# Shaping a minibinder against FlgB

An arginine projects from a helix of FlgB, its long, charged side chain set among leucines and a nearby glutamate. This flagellar basal body rod protein from Actinomycetota is the target of a 68-residue minibinder.

Target sequence: MYDDVTSVALQSALRGLAARQRAIADNVANIETPGFLAGKVEFEDALRAAVASGDASGAAAGPSMVRSMRPTREDGNNVNLDEETLSNVETGLRYQLVTQAMDHQFSLVRTALRGA

Starting binder: SILERLVLEQIMSFIQGDVKSAYAALNEFERVVLAQGGDPDVLRFAKKFRKTLNKLDRLRKILHFHFN

Predicted starting complex, target first:
Amino acid sequence: MYDDVTSVALQSALRGLAARQRAIADNVANIETPGFLAGKVEFEDALRAAVASGDASGAAAGPSMVRSMRPTREDGNNVNLDEETLSNVETGLRYQLVTQAMDHQFSLVRTALRGA
Amino acid sequence: SILERLVLEQIMSFIQGDVKSAYAALNEFERVVLAQGGDPDVLRFAKKFRKTLNKLDRLRKILHFHFN
Repeated sequence: MYDDVTSVALQSALRGLAARQRAIADNVANIETPGFLAGKVEFEDALRAAVASGDASGAAAGPSMVRSMRPTREDGNNVNLDEETLSNVETGLRYQLVTQAMDHQFSLVRTALRGA
Repeated sequence: SILERLVLEQIMSFIQGDVKSAYAALNEFERVVLAQGGDPDVLRFAKKFRKTLNKLDRLRKILHFHFN
């Protein structure tokens, strides 16, 4: 039972992080597009609620996208390249943490059984 | 089990970027693992997590500097 919830949480986090990386790439590609508002992917609150309740079905809804509320430049674009670059690094580090957890999930369960 | 609960706490803290809580959960996880015999595979996993968490903590400090 716990392995199912943990596995779903990790997979859902990967989907959310992948979607965030795609949104960052789209923002960067539109750095010069008049009127473009940066897309921001949100998934962490929904994932936290699903894990806390023990009900993984809520995480199946997937990540959502909202538009940035940062002030725009004169052309109506509000993409900030420095912010997007740092967010990309952060997103990559979180992706790495999740894959590390997935790679060793079985070992953690095996060790918990031995330690009991 | 307590180890499974600590793993979930680590994951949620990492996902939300709460570095302080992530360190706390990782430290408790390591303590429990050592008390249960210190399985080297599990400790190596914890070491990799800590190394990546250190990078995230550095990034958080850079983000604070950049936006101030």

All structures and outcomes here are computed, and none has been checked by experiment. Each round makes a change to the baseline, the best binder so far.

## Helix 1 near target E44

What does I15A do to the starting binder? It is expected to enhance affinity, and it joins the baseline. The starting binder cannot be placed reliably on FlgB, whereas the variant settles with A15 against target E44. The smaller side chain may let helix 1 approach more closely.

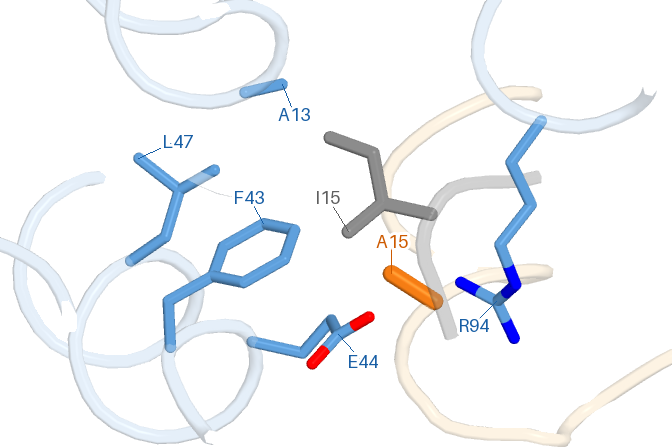
I15A near target E44, L47 and R94, with the old side chain gray, the new one orange and target residues blue. Here and below, any dashes link polar atoms that lie close in one sampled model; the discussion ignores those that don't recur across predictions.

## Helix 3 along the target helix

How does L59E fare? Affinity is expected to fall sharply, so the baseline stands. Binder L59 lies against target L86, V89 and E90, and with glutamate there the model finds no dependable arrangement. A negative charge probably suits neither the hydrophobic neighbors nor the acidic one.

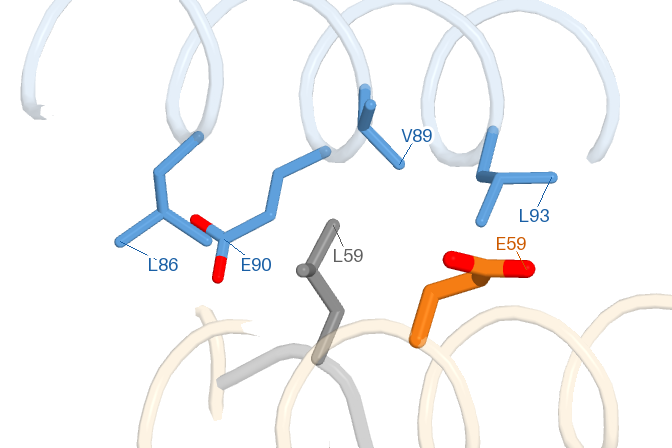
L59E beside target L86, V89, E90 and L93.

What follows from K48S? Predicted affinity is essentially unchanged, and lysine stays. Binder K48 rests against target Q100, while serine forms a hydrogen bond to it, and binder F29 loses contact with target H104. These differences appear to balance.

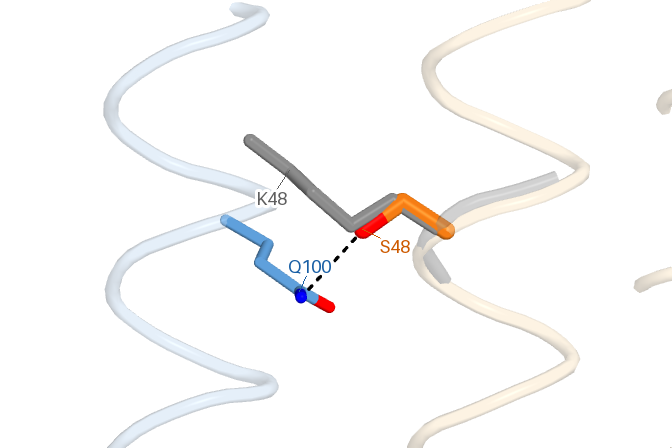
K48S beside target Q100.

What about T52Y? This change is expected to reduce affinity and is dropped. Binder T52 touches target L97 and hydrogen-bonds to Q100, but the tyrosine variant has no reliable placement. The ring may be too large for the space between the helices.

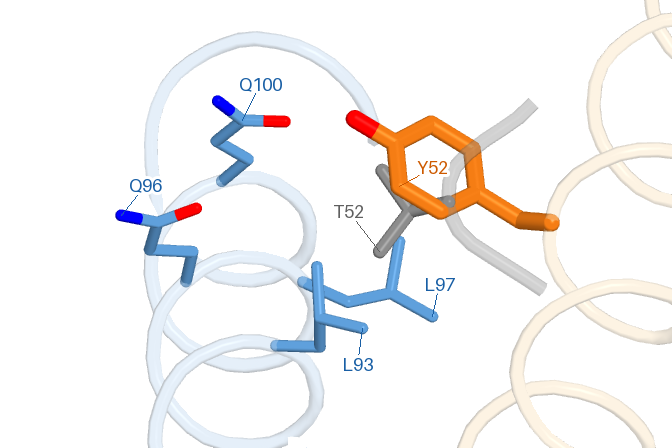
T52Y among target L93, Q96, L97 and Q100.

How does K48R compare with the baseline? It is expected to leave affinity about the same and is not kept. Arginine only grazes target Q100, where lysine makes fuller contact. Together with the serine result, this suggests that little depends on this side chain.

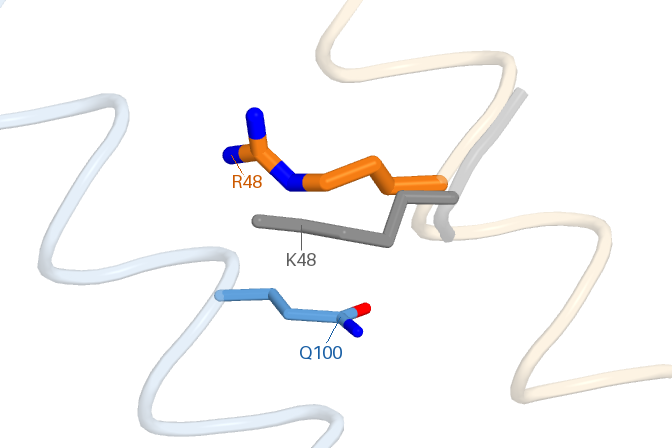
K48R beside target Q100.

What happens with V42N? The model expects enhanced affinity, and N42 is carried forward. Valine's packing against target H104 gives way to a hydrogen bond, a plausible match between an amide and a polar ring. Binder E4 and V7 also gain contact with target Q105, and binder I11 with target L10, while binder M12, A15 and F29 lose contacts. The benefit may therefore involve a wider resettling.

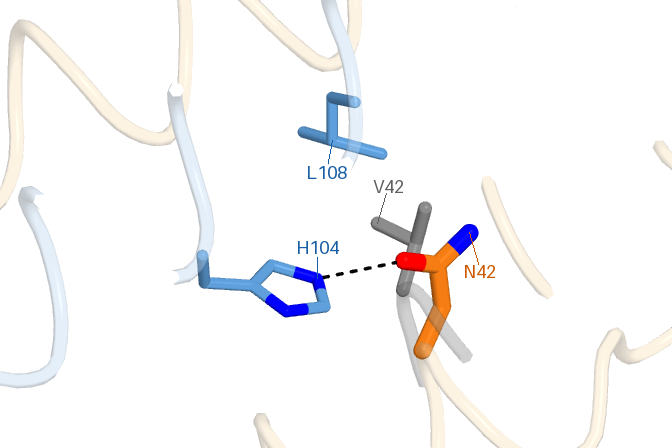
V42N beside target H104 and L108.

Where does L59P lead? It is expected to reduce affinity, so leucine remains. In this baseline, binder L59 meets target V89 and E90, whereas proline keeps no consistent contact. Binder L63 and F67 also part from target E90 and E83, respectively. Proline lacks the backbone hydrogen that a helix uses for bonding and probably distorts this stretch.

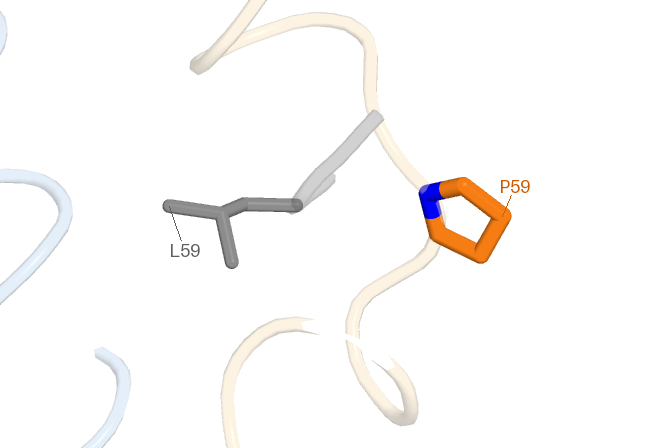
L59P, with the earlier binder laid onto the new pose.

What is the effect of L56D? Reduced affinity is expected, and the change is set aside. Binder L56 lies against target E90 and R94. Aspartate touches target E90 and L93, bringing two negative charges together. That repulsion, along with contacts lost by binder I11, M12 and Q16, may outweigh new contacts around target Q100.

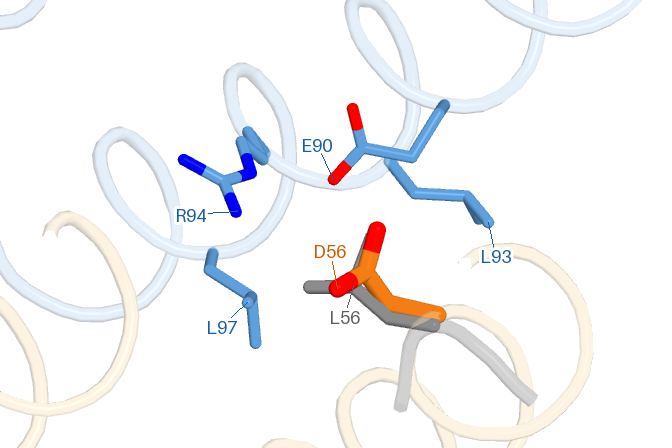
L56D among target E90, L93, R94 and L97.

Does F67Y make a difference? Expected affinity hardly moves, and phenylalanine stays. Both rings contact target E83, and tyrosine also reaches L86. Gains elsewhere, such as binder F45 against target Q100, may be offset by losses that include the backbone hydrogen bond between binder E4 and target Q105.

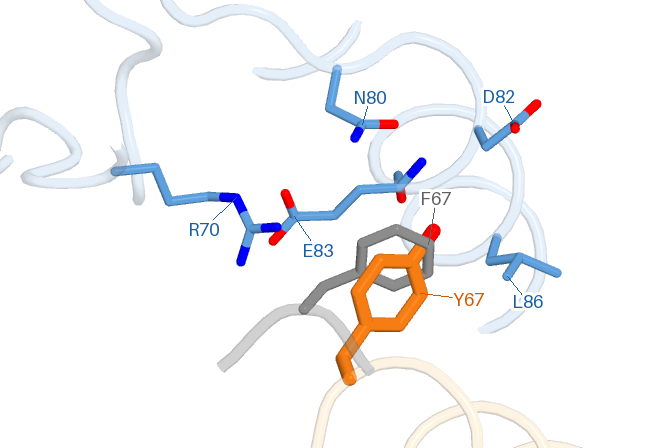
F67Y near target R70, D82, E83 and L86.

How does the binder respond to F49R? The change is expected to reduce affinity greatly and is discarded. Binder F49 sits against target L97, and the arginine variant cannot be positioned with confidence. The likely cause is a charge placed where the ring covers a hydrophobic surface.

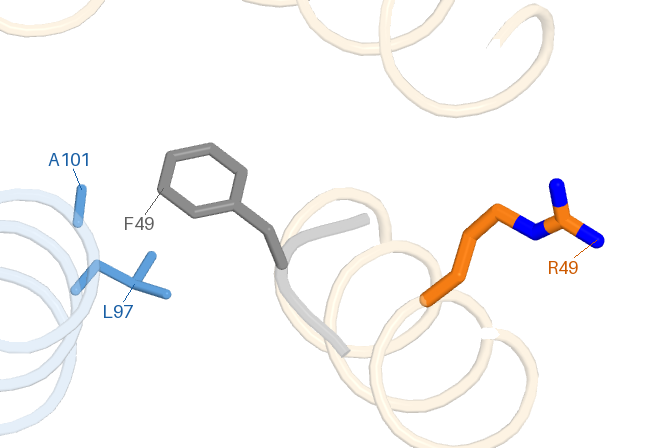
F49R near target L97 and A101, with the variant laid onto the earlier design's pose.

What comes of K55I? Predicted affinity holds level, and the baseline keeps lysine. Either side chain merely brushes target L93, suggesting a position at the rim. Binder F49 gains contact with target A101, and binder L56 with target L93, without evident benefit.

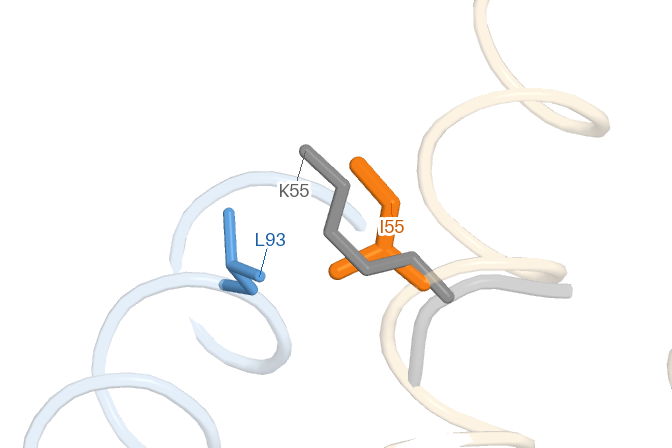
K55I beside target L93.

What does L59V do? It is expected to enhance affinity greatly and becomes part of the baseline. Leucine touches target V89 and E90, while valine in this round touches only E90, so its own contacts do not explain the gain. However, binder K48, T52 and L56 now meet target Q100, Q96 and L93, respectively. A shorter hydrophobic side chain may let the helix lie closer, without glutamate's charge or proline's backbone strain.

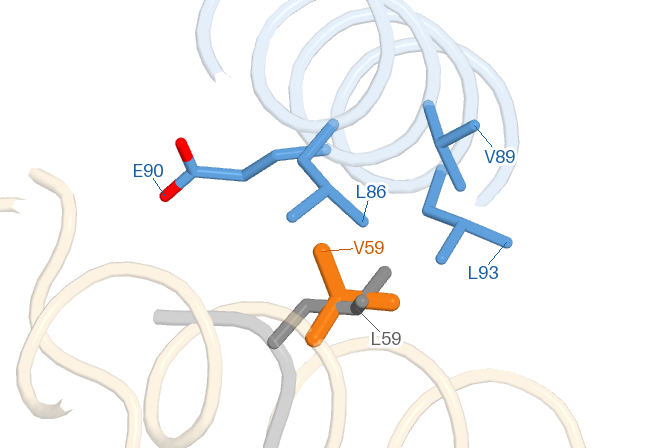
L59V beside target L86, V89, E90 and L93.

And L63E? No appreciable shift in affinity is expected, so leucine is retained. Binder L63 contacts target L86 and E90. Glutamate keeps the L86 contact but puts its charge near E90. Closer to the end of the helix, it may have enough access to water to soften the repulsion.

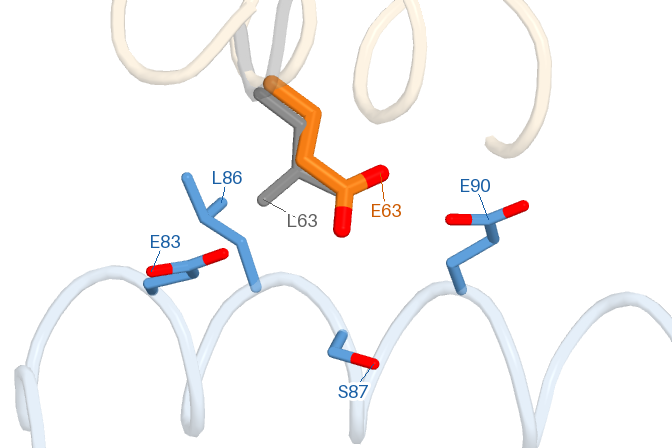
L63E near target E83, L86, S87 and E90.

How does L56K turn out? A large reduction in affinity is expected, and the baseline is unaltered. Binder L56 now nestles among target E90, L93, R94 and L97. Lysine forms a salt bridge with E90 but gives up L97, and binder R60 stops packing against target E90. Since aspartate also fares poorly, this position seems to need a hydrophobic side chain more than a charge of either sign.

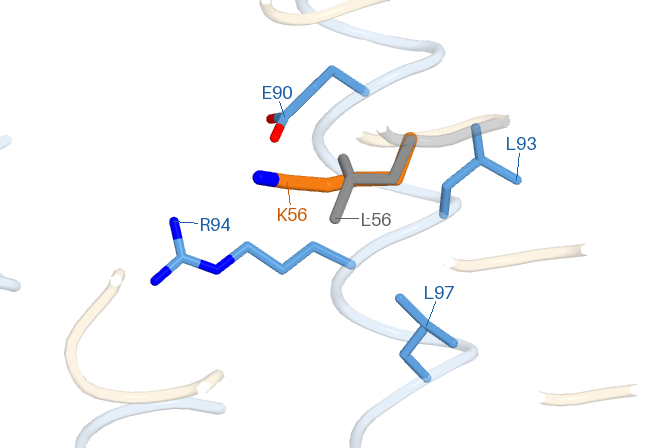
L56K among target E90, L93, R94 and L97.

## Helix 1 and the adjoining loop

What is the result of V7L? Affinity is expected to stay much the same, and valine remains. Binder V7 contacts target A101, Q105 and L108, to which leucine adds H104. There appears to be room for either hydrophobic side chain.

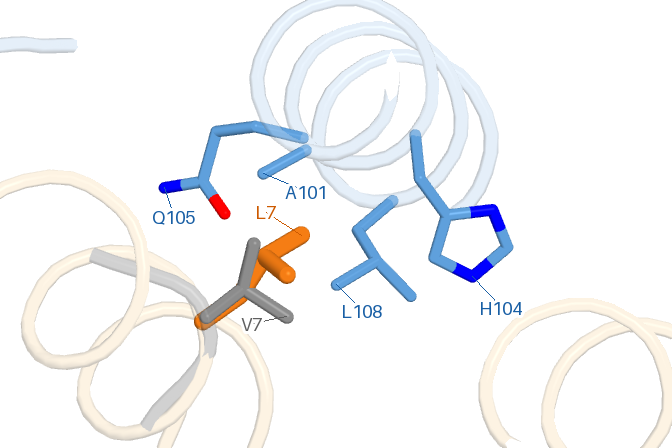
V7L near target A101, H104, Q105 and L108.

How does F14V fare? This change is expected to enhance affinity and is kept. Both residues make a backbone hydrogen bond with target R94 and touch L97, but valine also fits against R94 and V98. The compact, branched side chain may match this surface better than the ring, even though binder T52 loses contact with target Q96.

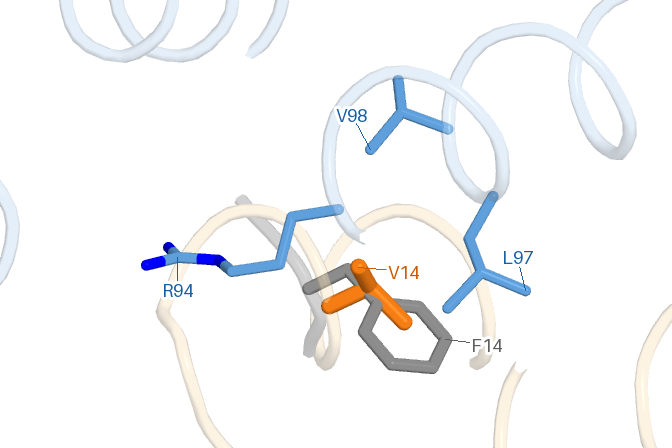
F14V beside target R94, L97 and V98.

What happens with G17Q? It is expected to reduce affinity severely, so glycine stays. Binder G17 lies in a loop and only skims target R94, yet with glutamine the binder's placement becomes uncertain. So light a contact explains little. The loop may need a backbone shape that favors glycine, or it may lack room for a side chain.

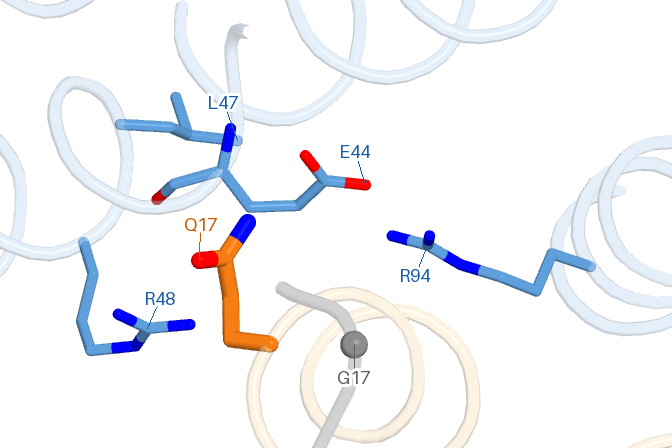
G17Q near target E44, L47, R48 and R94, with the variant laid onto the earlier design's pose.

## The whole interface

The best design carries F14V+I15A+V42N+L59V. Together these changes are expected to enhance affinity greatly over the start, and the interface is modelled with confidence.

Final binder: SILERLVLEQIMSVAQGDVKSAYAALNEFERVVLAQGGDPDNLRFAKKFRKTLNKLDRVRKILHFHFN

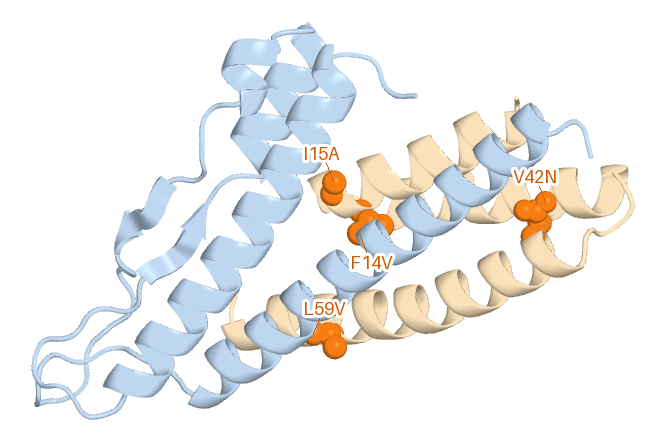
The final complex, with the target pale blue, the binder pale orange and side chains that differ from the start as orange spheres.

What does FlgB want from a binder? The predictions favor two helices covering the target's hydrophobic stripe of L86, L93, L97 and A101. On binder helix 3, they favor aromatic F49 and aliphatic L56 around target L97, a modest side chain such as threonine at 52, and compact valine at 59. Binder N42 supplies a polar partner for target H104, and binder R60, never varied, forms a salt bridge with target E90.

On binder helix 1, the predictions favor small hydrophobic residues at 14 and 15, both making backbone hydrogen bonds with target R94, followed by glycine at 17 in the loop. Binder positions 7, 48, 55, 63 and 67 tolerate the alternatives tried. The predictions weigh against charge at binder positions 49, 56 and 59, even where a salt bridge forms, and against proline at 59, a bulky ring at 52 and glutamine in place of the loop glycine.